Tuning a minibinder for a beech protein

The target was the reverse transcriptase zinc-binding domain-containing protein from Fagus sylvatica.

Target sequence: MEDRNHLFFKCSFSSRIWKYIMGLCLASSVPDNWDLLLEWGIKNLKGRSFRATLCKIAWWATVYHLWQQRNARLHAGEMKLEENIIKAIRRDVRAKMEAVKAPASILHQTLCNNWNILLCTF

Starting minibinder sequence: MMTPEEQFERARDMALESPKILVAVTDVMARYMASPDPDDSLEDLVQEMERALAEYLREKEEEEAQ

Structure prediction before any mutation:
Amino acid sequence: MEDRNHLFFKCSFSSRIWKYIMGLCLASSVPDNWDLLLEWGIKNLKGRSFRATLCKIAWWATVYHLWQQRNARLHAGEMKLEENIIKAIRRDVRAKMEAVKAPASILHQTLCNNWNILLCTF
Amino acid sequence: MMTPEEQFERARDMALESPKILVAVTDVMARYMASPDPDDSLEDLVQEMERALAEYLREKEEEEAQ
């Protein structure tokens, strides 16, 4: 529990990346405690809405790239720059969301602007 | 027979369809990421993820069998 809290909330490198990405998803009230975060994810990311889908992809991409960075550091001594990790996360999200259509809304438009996704409406 | 890489990609795809799976897989990955031990590997991670996925799927089947 403490190690996972350290990963997401106490380590400045990982915490900055996590908070930046969740902000791009317009995810408000995201807990800063691991157990509450997991409960929040289950409760708030249900369904197939554009935002829910985007947030799940961004969540996965962030965790995956932080894991990859940790492995690169420990196994090869490489240190990736924060902005390169964020760029990789944004690339993964854009690639997955590029073909997803959604009803027109201010929320949909804002998310597409935040992620440089081509606006695709019904 | 799937390789560890293929098993990881399957778990990723399942996580994107279900927030319960996403959270379970995230918990496993976060544990490995927080470890100072340099010996974790994709194979070890995938093995733990498959255990968590199997538990989730078993619980879902029991719910549907009611």
């Amino acid at each position: 529990m403490e190690d996972r809290n350290h990963l997401f909330f106490k380590c400045s490198f990982s915490s900055r990346i996590w908070k930046y990405i969740m902000g791009l998803c317009l995810a408000s009230s995201v807990p800063d405690n691991w157990d509450l975060l997991l409960e929040w994810g289950i409760k708030n990311l249900k369904g197939r809405s554009f935002r829910a889908t985007l947030c799940k992809i961004a969540w996965w991409a962030t965790v995956y790239h932080l894991w990859q960075q940790r492995n690169a550091r420990l196994h090869a001594g490489e240190m990736k720059l924060e902005e390169n990790i964020i760029k990789a996360i944004r690339r993964d999200v854009r690639a997955k969301m590029e073909a997803v259509k959604a009803p027109a809304s201010i929320l949909h438009q804002t998310l597409c602007n935040n992620w440089n996704i081509l606006l695709c409406t019904f | 027979m799937m390789t560890p890489e293929e098993q990881f990609e399957r778990a990723r795809d399942m996580a994107l369809e279900s927030p319960k799976i996403l959270v379970a897989v995230t918990d496993v990955m976060a544990r490995y990421m927080a470890s100072p031990d340099p010996d974790d590997s994709l194979e070890d991670l995938v093995q733990e993820m498959e255990r968590a996925l199997a538990e989730y799927l078993r619980e879902k089947e029991e719910e549907e069998a009611q």

The structures were computed, so every effect on binding described here is a prediction rather than a measurement.

1. Carrying A11L and T26L, the binder was predicted to bind far more strongly than the starting design. On the binder's second helix, T26 had rested against target W34, W59 and V63 and hydrogen-bonded to W59. Leucine gave up that bond and settled against W59, W60 and V63, a greasy patch that plausibly suited a larger, nonpolar side chain. On the first helix, L11 just grazed target W60, where alanine had made no lasting contact. The contacts pointed toward L26, but neither edit was tested alone. Both were carried forward.

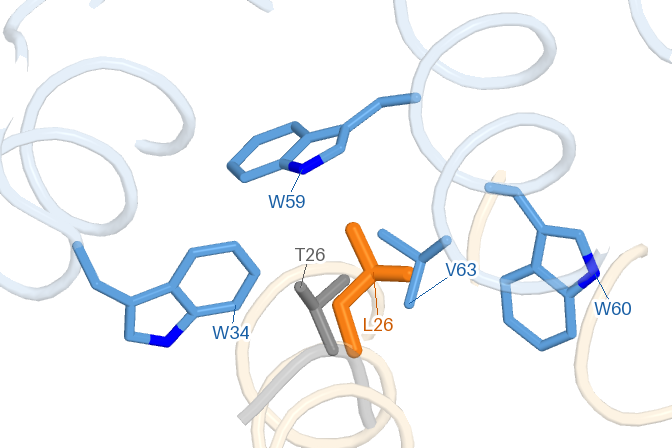
T26L near target W34, W59, W60 and V63, with the old side chain in gray, the new one in orange and target residues in blue. In every panel, a dashed line is a polar contact in that particular model; the description keeps to bonds found in a majority of the models.

2. The next variant introduced F8N and A30R, and predicted binding fell far below that of the best design so far. Binder F8 had lain against target W60 and Y64, and binder A30 against target R4 and W34. The variant could not be placed reliably on the target, so its contacts were unknown. Asparagine may have been a poor partner for aromatic rings, and a long, positive arginine may have crowded its site or repelled target R4.

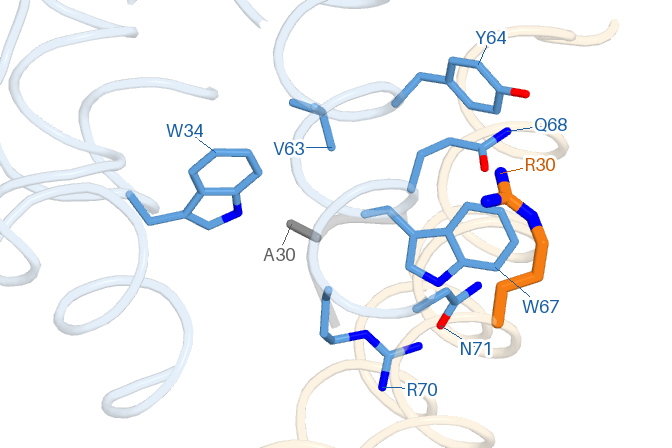
A30R laid onto the earlier design's pose, with target residues including W34, V63, W67 and R70.

3. The predicted outcome for Y32V and D40Y, compared with the best design so far, was a wash. Valine kept only a trace of the second-helix tyrosine's contact with target W67. In the following binder loop, position 40 traded a salt bridge with target R70 for a backbone hydrogen bond to target N71, while binder S35 and D37 lost their bonds to R70. The loop seemed able to change partners at little cost. Neither edit was kept.

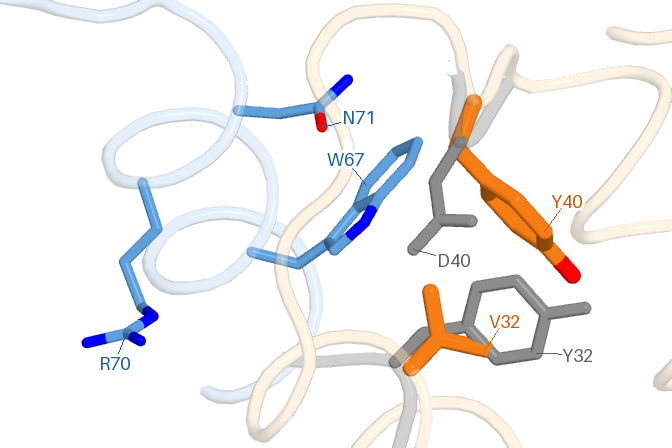
D40Y and Y32V with target W67, R70 and N71.

4. With F8L and A34H, predicted affinity stayed level with the best design so far. Leucine covered the same target residues as phenylalanine, W60 and Y64, suggesting that a ring was not essential there. At the end of the second helix, A34 had touched only target D3, whereas histidine also reached R4 and L7 and hydrogen-bonded to the target backbone. The binder's loop lost bonds to target R70 and H75, perhaps offsetting those gains, and the edits were dropped.

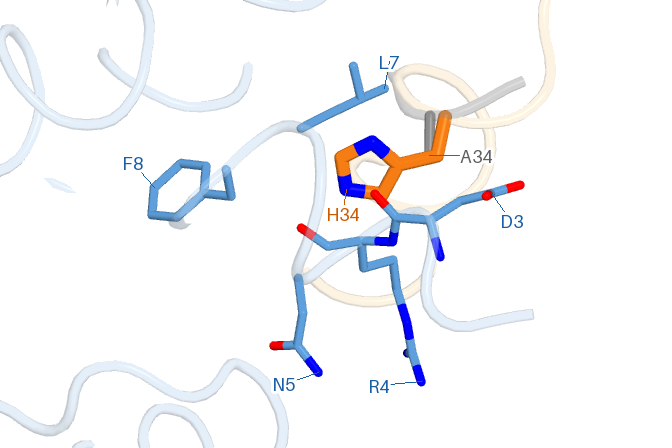
A34H with target D3, R4, N5, L7 and F8.

5. What R12K and E17R did, basically, was leave predicted binding as it was. Both sat on the first helix. Lysine preserved arginine's contact with target W60 without its close approach to the positive target K96. Reversing the charge at position 17 broke a salt bridge with target R48 and left only a glancing touch on target K56. Less repulsion may have balanced less attraction, and the best design so far stood.

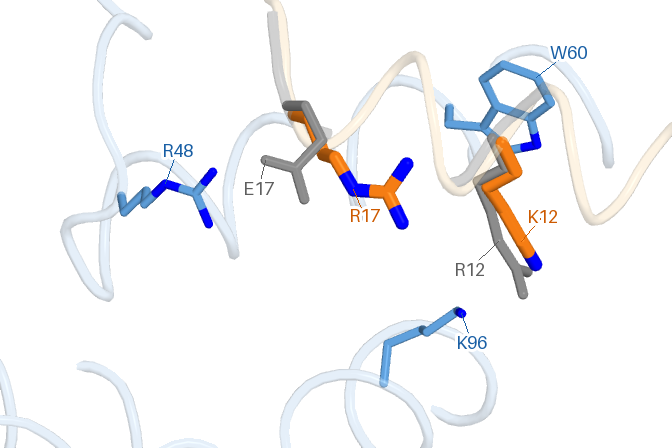
R12K and E17R with target R48, W60 and K96.

6. Carrying L16I and S35H, the binder was predicted to be stronger than the best design so far. On the first helix, isoleucine retained leucine's backbone bond to target K56 and its contact with I57, but no longer leaned on K56 or K96. In the loop, position 35 exchanged a backbone bond to target R70 for packing and a hydrogen bond with target D3, whose carboxylate is a natural acceptor for histidine. Binder P36 now met target R70, binder D37 moved its backbone bond from R70 to N71, and binder D40 lost its salt bridge. The rearranged loop may have helped, though the credit could not be divided. Both edits joined A11L and T26L.

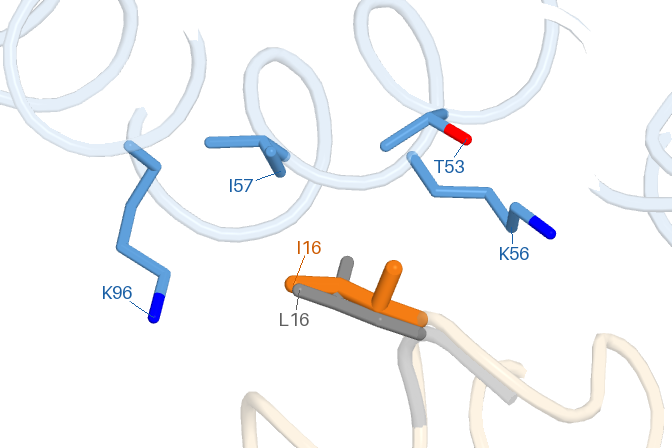
L16I with target T53, K56, I57 and K96.

7. The edits Y32A and M49Q came next, and the computed result was a decline in binding. Binder Y32 had packed against target W67, and M49, on the third helix, against target W60. Both replacements only brushed those tryptophans. Binder H35 also stopped packing against target D3, and binder D37 lost its bond to target N71. Since a smaller residue at position 32 had been tolerated in variant 3, the polar glutamine was the likelier culprit.

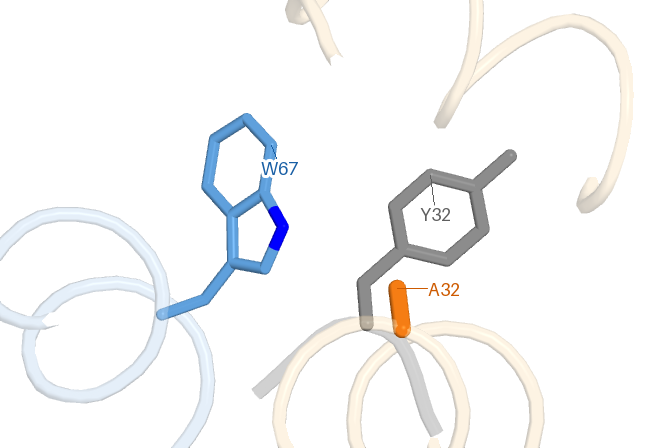
Y32A with target W67.

8. For V25L and A34E, the predicted outcome against the best design so far was a draw. On the second helix, leucine rested on target W60 as valine had. Glutamate kept alanine's contact with target D3 and added a salt bridge and a hydrogen bond with target R4, but neighboring binder H35 lost its hold on D3. One set of polar contacts seemed to replace another, and the edits were not retained.

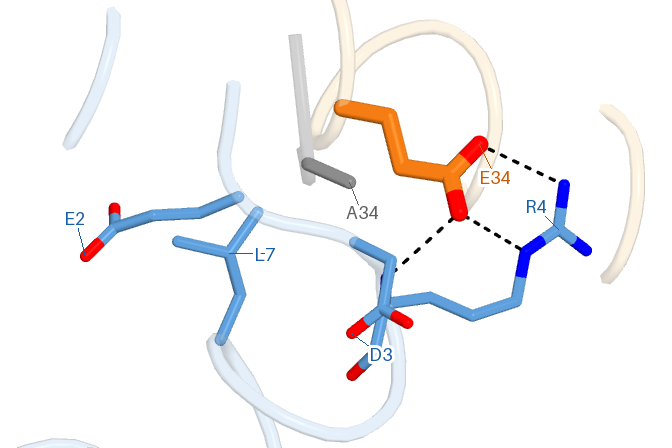
A34E with target E2, D3, R4 and L7.

9. With A30M and M49Q, modeled affinity sank below that of the best design so far. Methionine reached beyond alanine's target partners, R4 and W34, to L7, F8 and V63. However, binder M33 lost its own contact with target F8, as though the methionines competed for room. Binder positions 49 and 15 both lost touch with target W60, and the loop's bond to target N71 disappeared. New packing by binder F8, L11 and L26 evidently did not compensate.

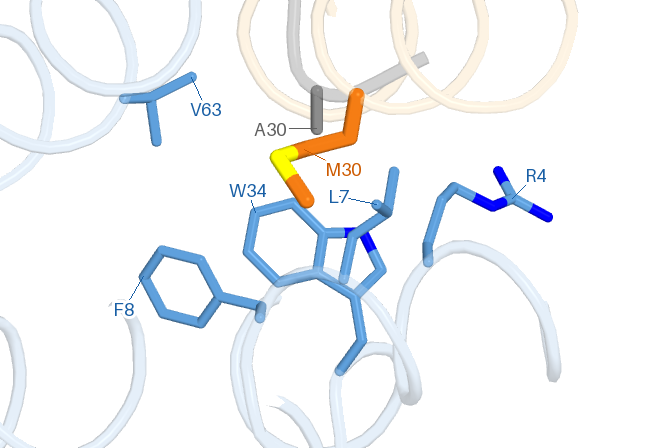
A30M with target R4, L7, F8, W34 and V63.

10. What A34E and S41T did was reduce predicted binding. Glutamate again formed a salt bridge with target R4 while binder H35 let go of target D3. In the loop, threonine only skimmed target W67, like serine before it. Unlike in variant 8, binder D37 also lost its bond to target N71. That suggested a disturbed loop, possibly because branched threonine prefers different backbone shapes.

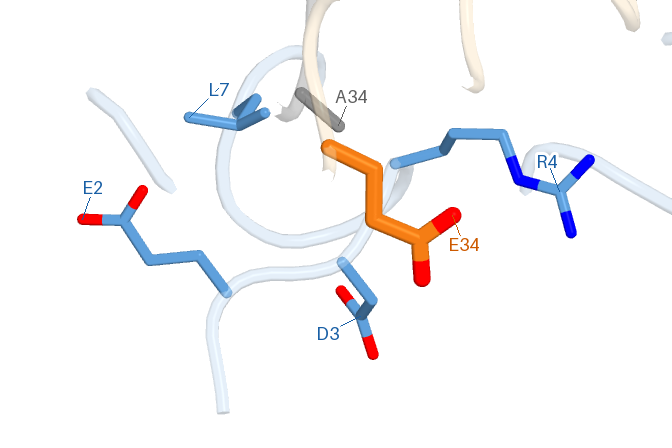
A34E beside target E2, D3, R4 and L7.

11. Carrying P19I and Y32W, the binder was expected to be far weaker than the best design so far. Binder P19 had nestled against target I42 and K46, and binder Y32 against target W67. No dependable bound arrangement emerged, so contacts could not explain the result. Proline often suits the start of a helix, and removing it may have unsettled the turn into the second helix. The bulkier tryptophan could also have been responsible.

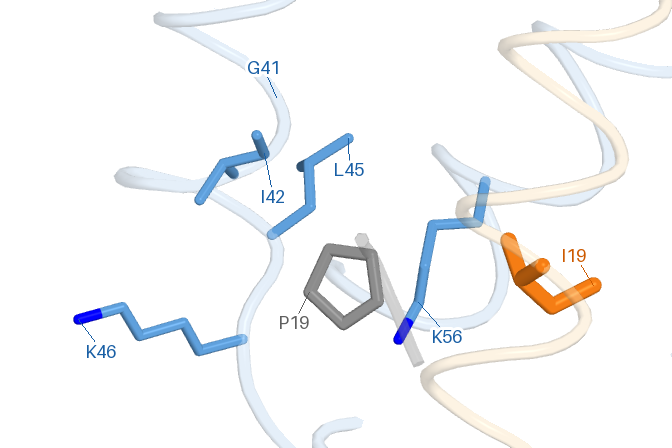
P19I laid onto the earlier design's pose, with target G41, I42, L45, K46 and K56.

12. The first helix received F8W and D13K, and the outcome was a steep decline in predicted binding. Tryptophan kept phenylalanine's target partners, W60 and Y64, but binder M29 came away from W60, binder Y32 from target W67, and binder D37 from target N71. The larger ring may have pushed the surfaces apart. Meanwhile, D13 had formed a salt bridge with target K96, and the like-charged lysine found no steady partner. Either edit could have done the damage.

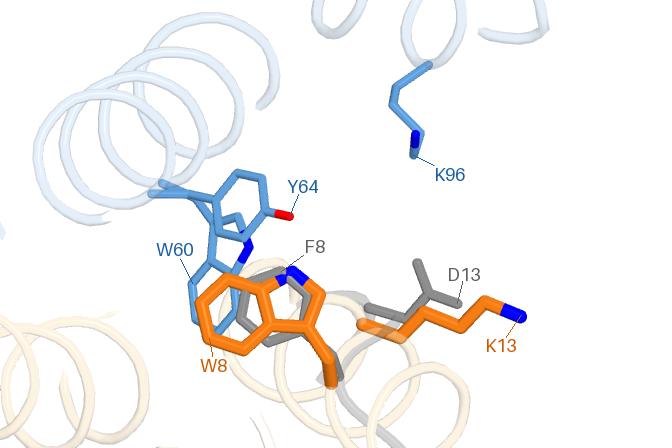
F8W and D13K with target W60, Y64 and K96.

13. The computed outcome for E17D and P36L, relative to the best design so far, was a loss. The shorter acid still formed a salt bridge with target R48, and leucine added target L74 to proline's contact with R70. Yet on either side of it, binder H35 lost its packing against target D3 and binder D37 its bond to target N71. Proline's stiffness may have been worth more to this loop than extra nonpolar contact.

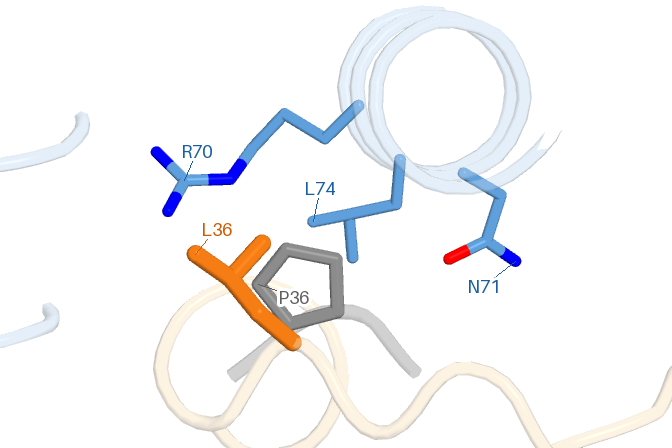
P36L with target R70, N71 and L74.

14. With R12Q and A30M, predicted affinity fell below that of the best design so far. Glutamine kept arginine's contact with target W60 and removed the positive charge near target K96, which now paired with binder E9. Methionine again extended to target F8 and V63 while binder M33 lost target F8. Binder Y32 also left target W67, and binder H35 lost its hydrogen bond. Both variants containing A30M had now declined, which suggested crowding without proving it.

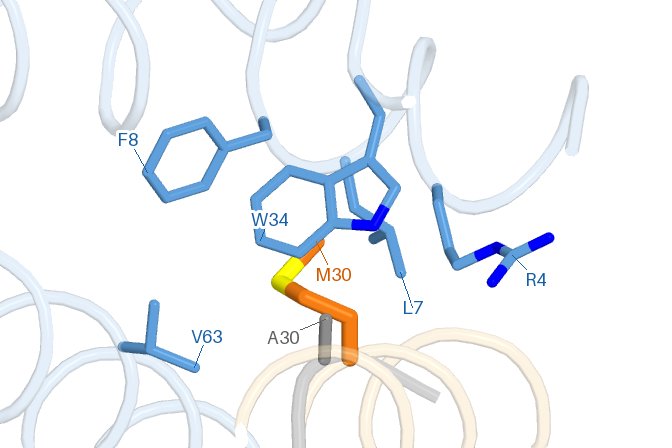
A30M beside target R4, L7, F8, W34 and V63.

15. What E17D and A30G did, in essence, was leave modeled binding unchanged. This time aspartate scarcely reached target R48, so that salt bridge appeared dispensable. Glycine made only light contact with target R4, W34 and V63, where alanine had packed against R4 and W34. Binder P36 gained contact with target N71, and binder V23 lost target W59. Position 30 seemed to tolerate shrinking better than growing, but neither edit was adopted.

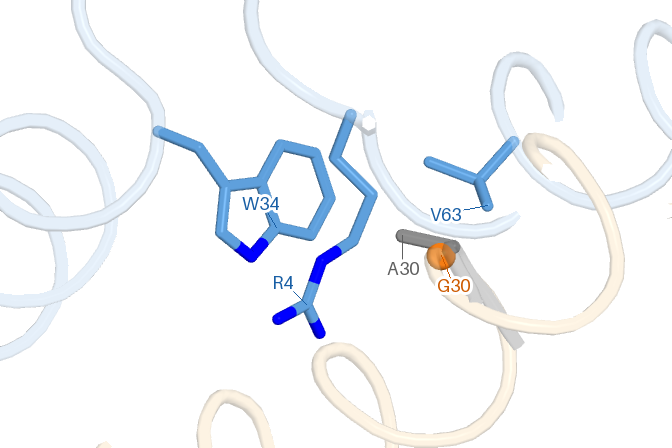
A30G with target R4, W34 and V63.

16. Carrying Y32N and P38V, the binder was predicted to be about as strong as the best design so far. Asparagine replaced tyrosine's packing against target W67 with hydrogen bonds to target W67 and R70. In the loop, valine lost proline's contacts with target L74 and H75, while binder H35 and P36 parted from target D3 and R70, respectively. The new polar bonds may have made up the difference. These edits were also set aside.

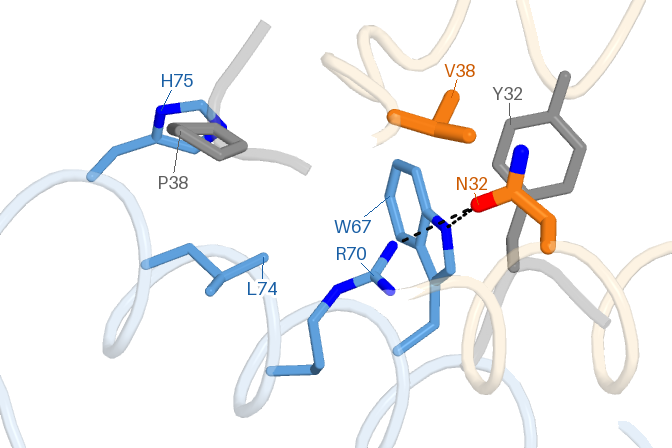
Y32N and P38V with target W67, R70, L74 and H75.

The best design overall was variant 6, which carried A11L, L16I, T26L and S35H and was predicted to bind far better than the starting design.

Final sequence: MMTPEEQFERLRDMAIESPKILVAVLDVMARYMAHPDPDDSLEDLVQEMERALAEYLREKEEEEAQ

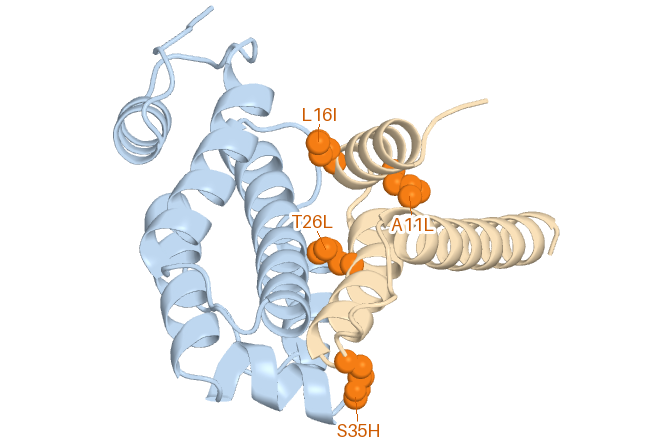
The final complex, with the target in pale blue, the binder in pale orange and side chains that differ from the start as orange spheres.

Against this target, the predictions favored nonpolar side chains over the patch formed by its W59, W60, V63, Y64 and W67. The binder's second helix supplied most of them through L22, V23, V25, L26, M29 and M33, with F8, A15, L45 and M49 joining from the flanking helices. The largest gain included replacing threonine with leucine in the middle of that patch. At the rim, the preferred design paired binder D13 with target K96 and binder D27 with target R4. Its loop reached target D3 through H35 and target N71 through the backbone of D37, a bond that disappeared in several of the variants predicted to be weaker.

The predictions also favored phenylalanine or leucine at binder position 8, alanine or glycine at 30, methionine at 49 and proline at 19 and 36, while positions 17, 32 and 34 tolerated some variety. Because edits came in pairs, the things to avoid remained inferences: bulk at 30, asparagine or tryptophan at 8, a positive charge at 13, a polar residue at 49, and any new contact that displaces those its neighbors already make.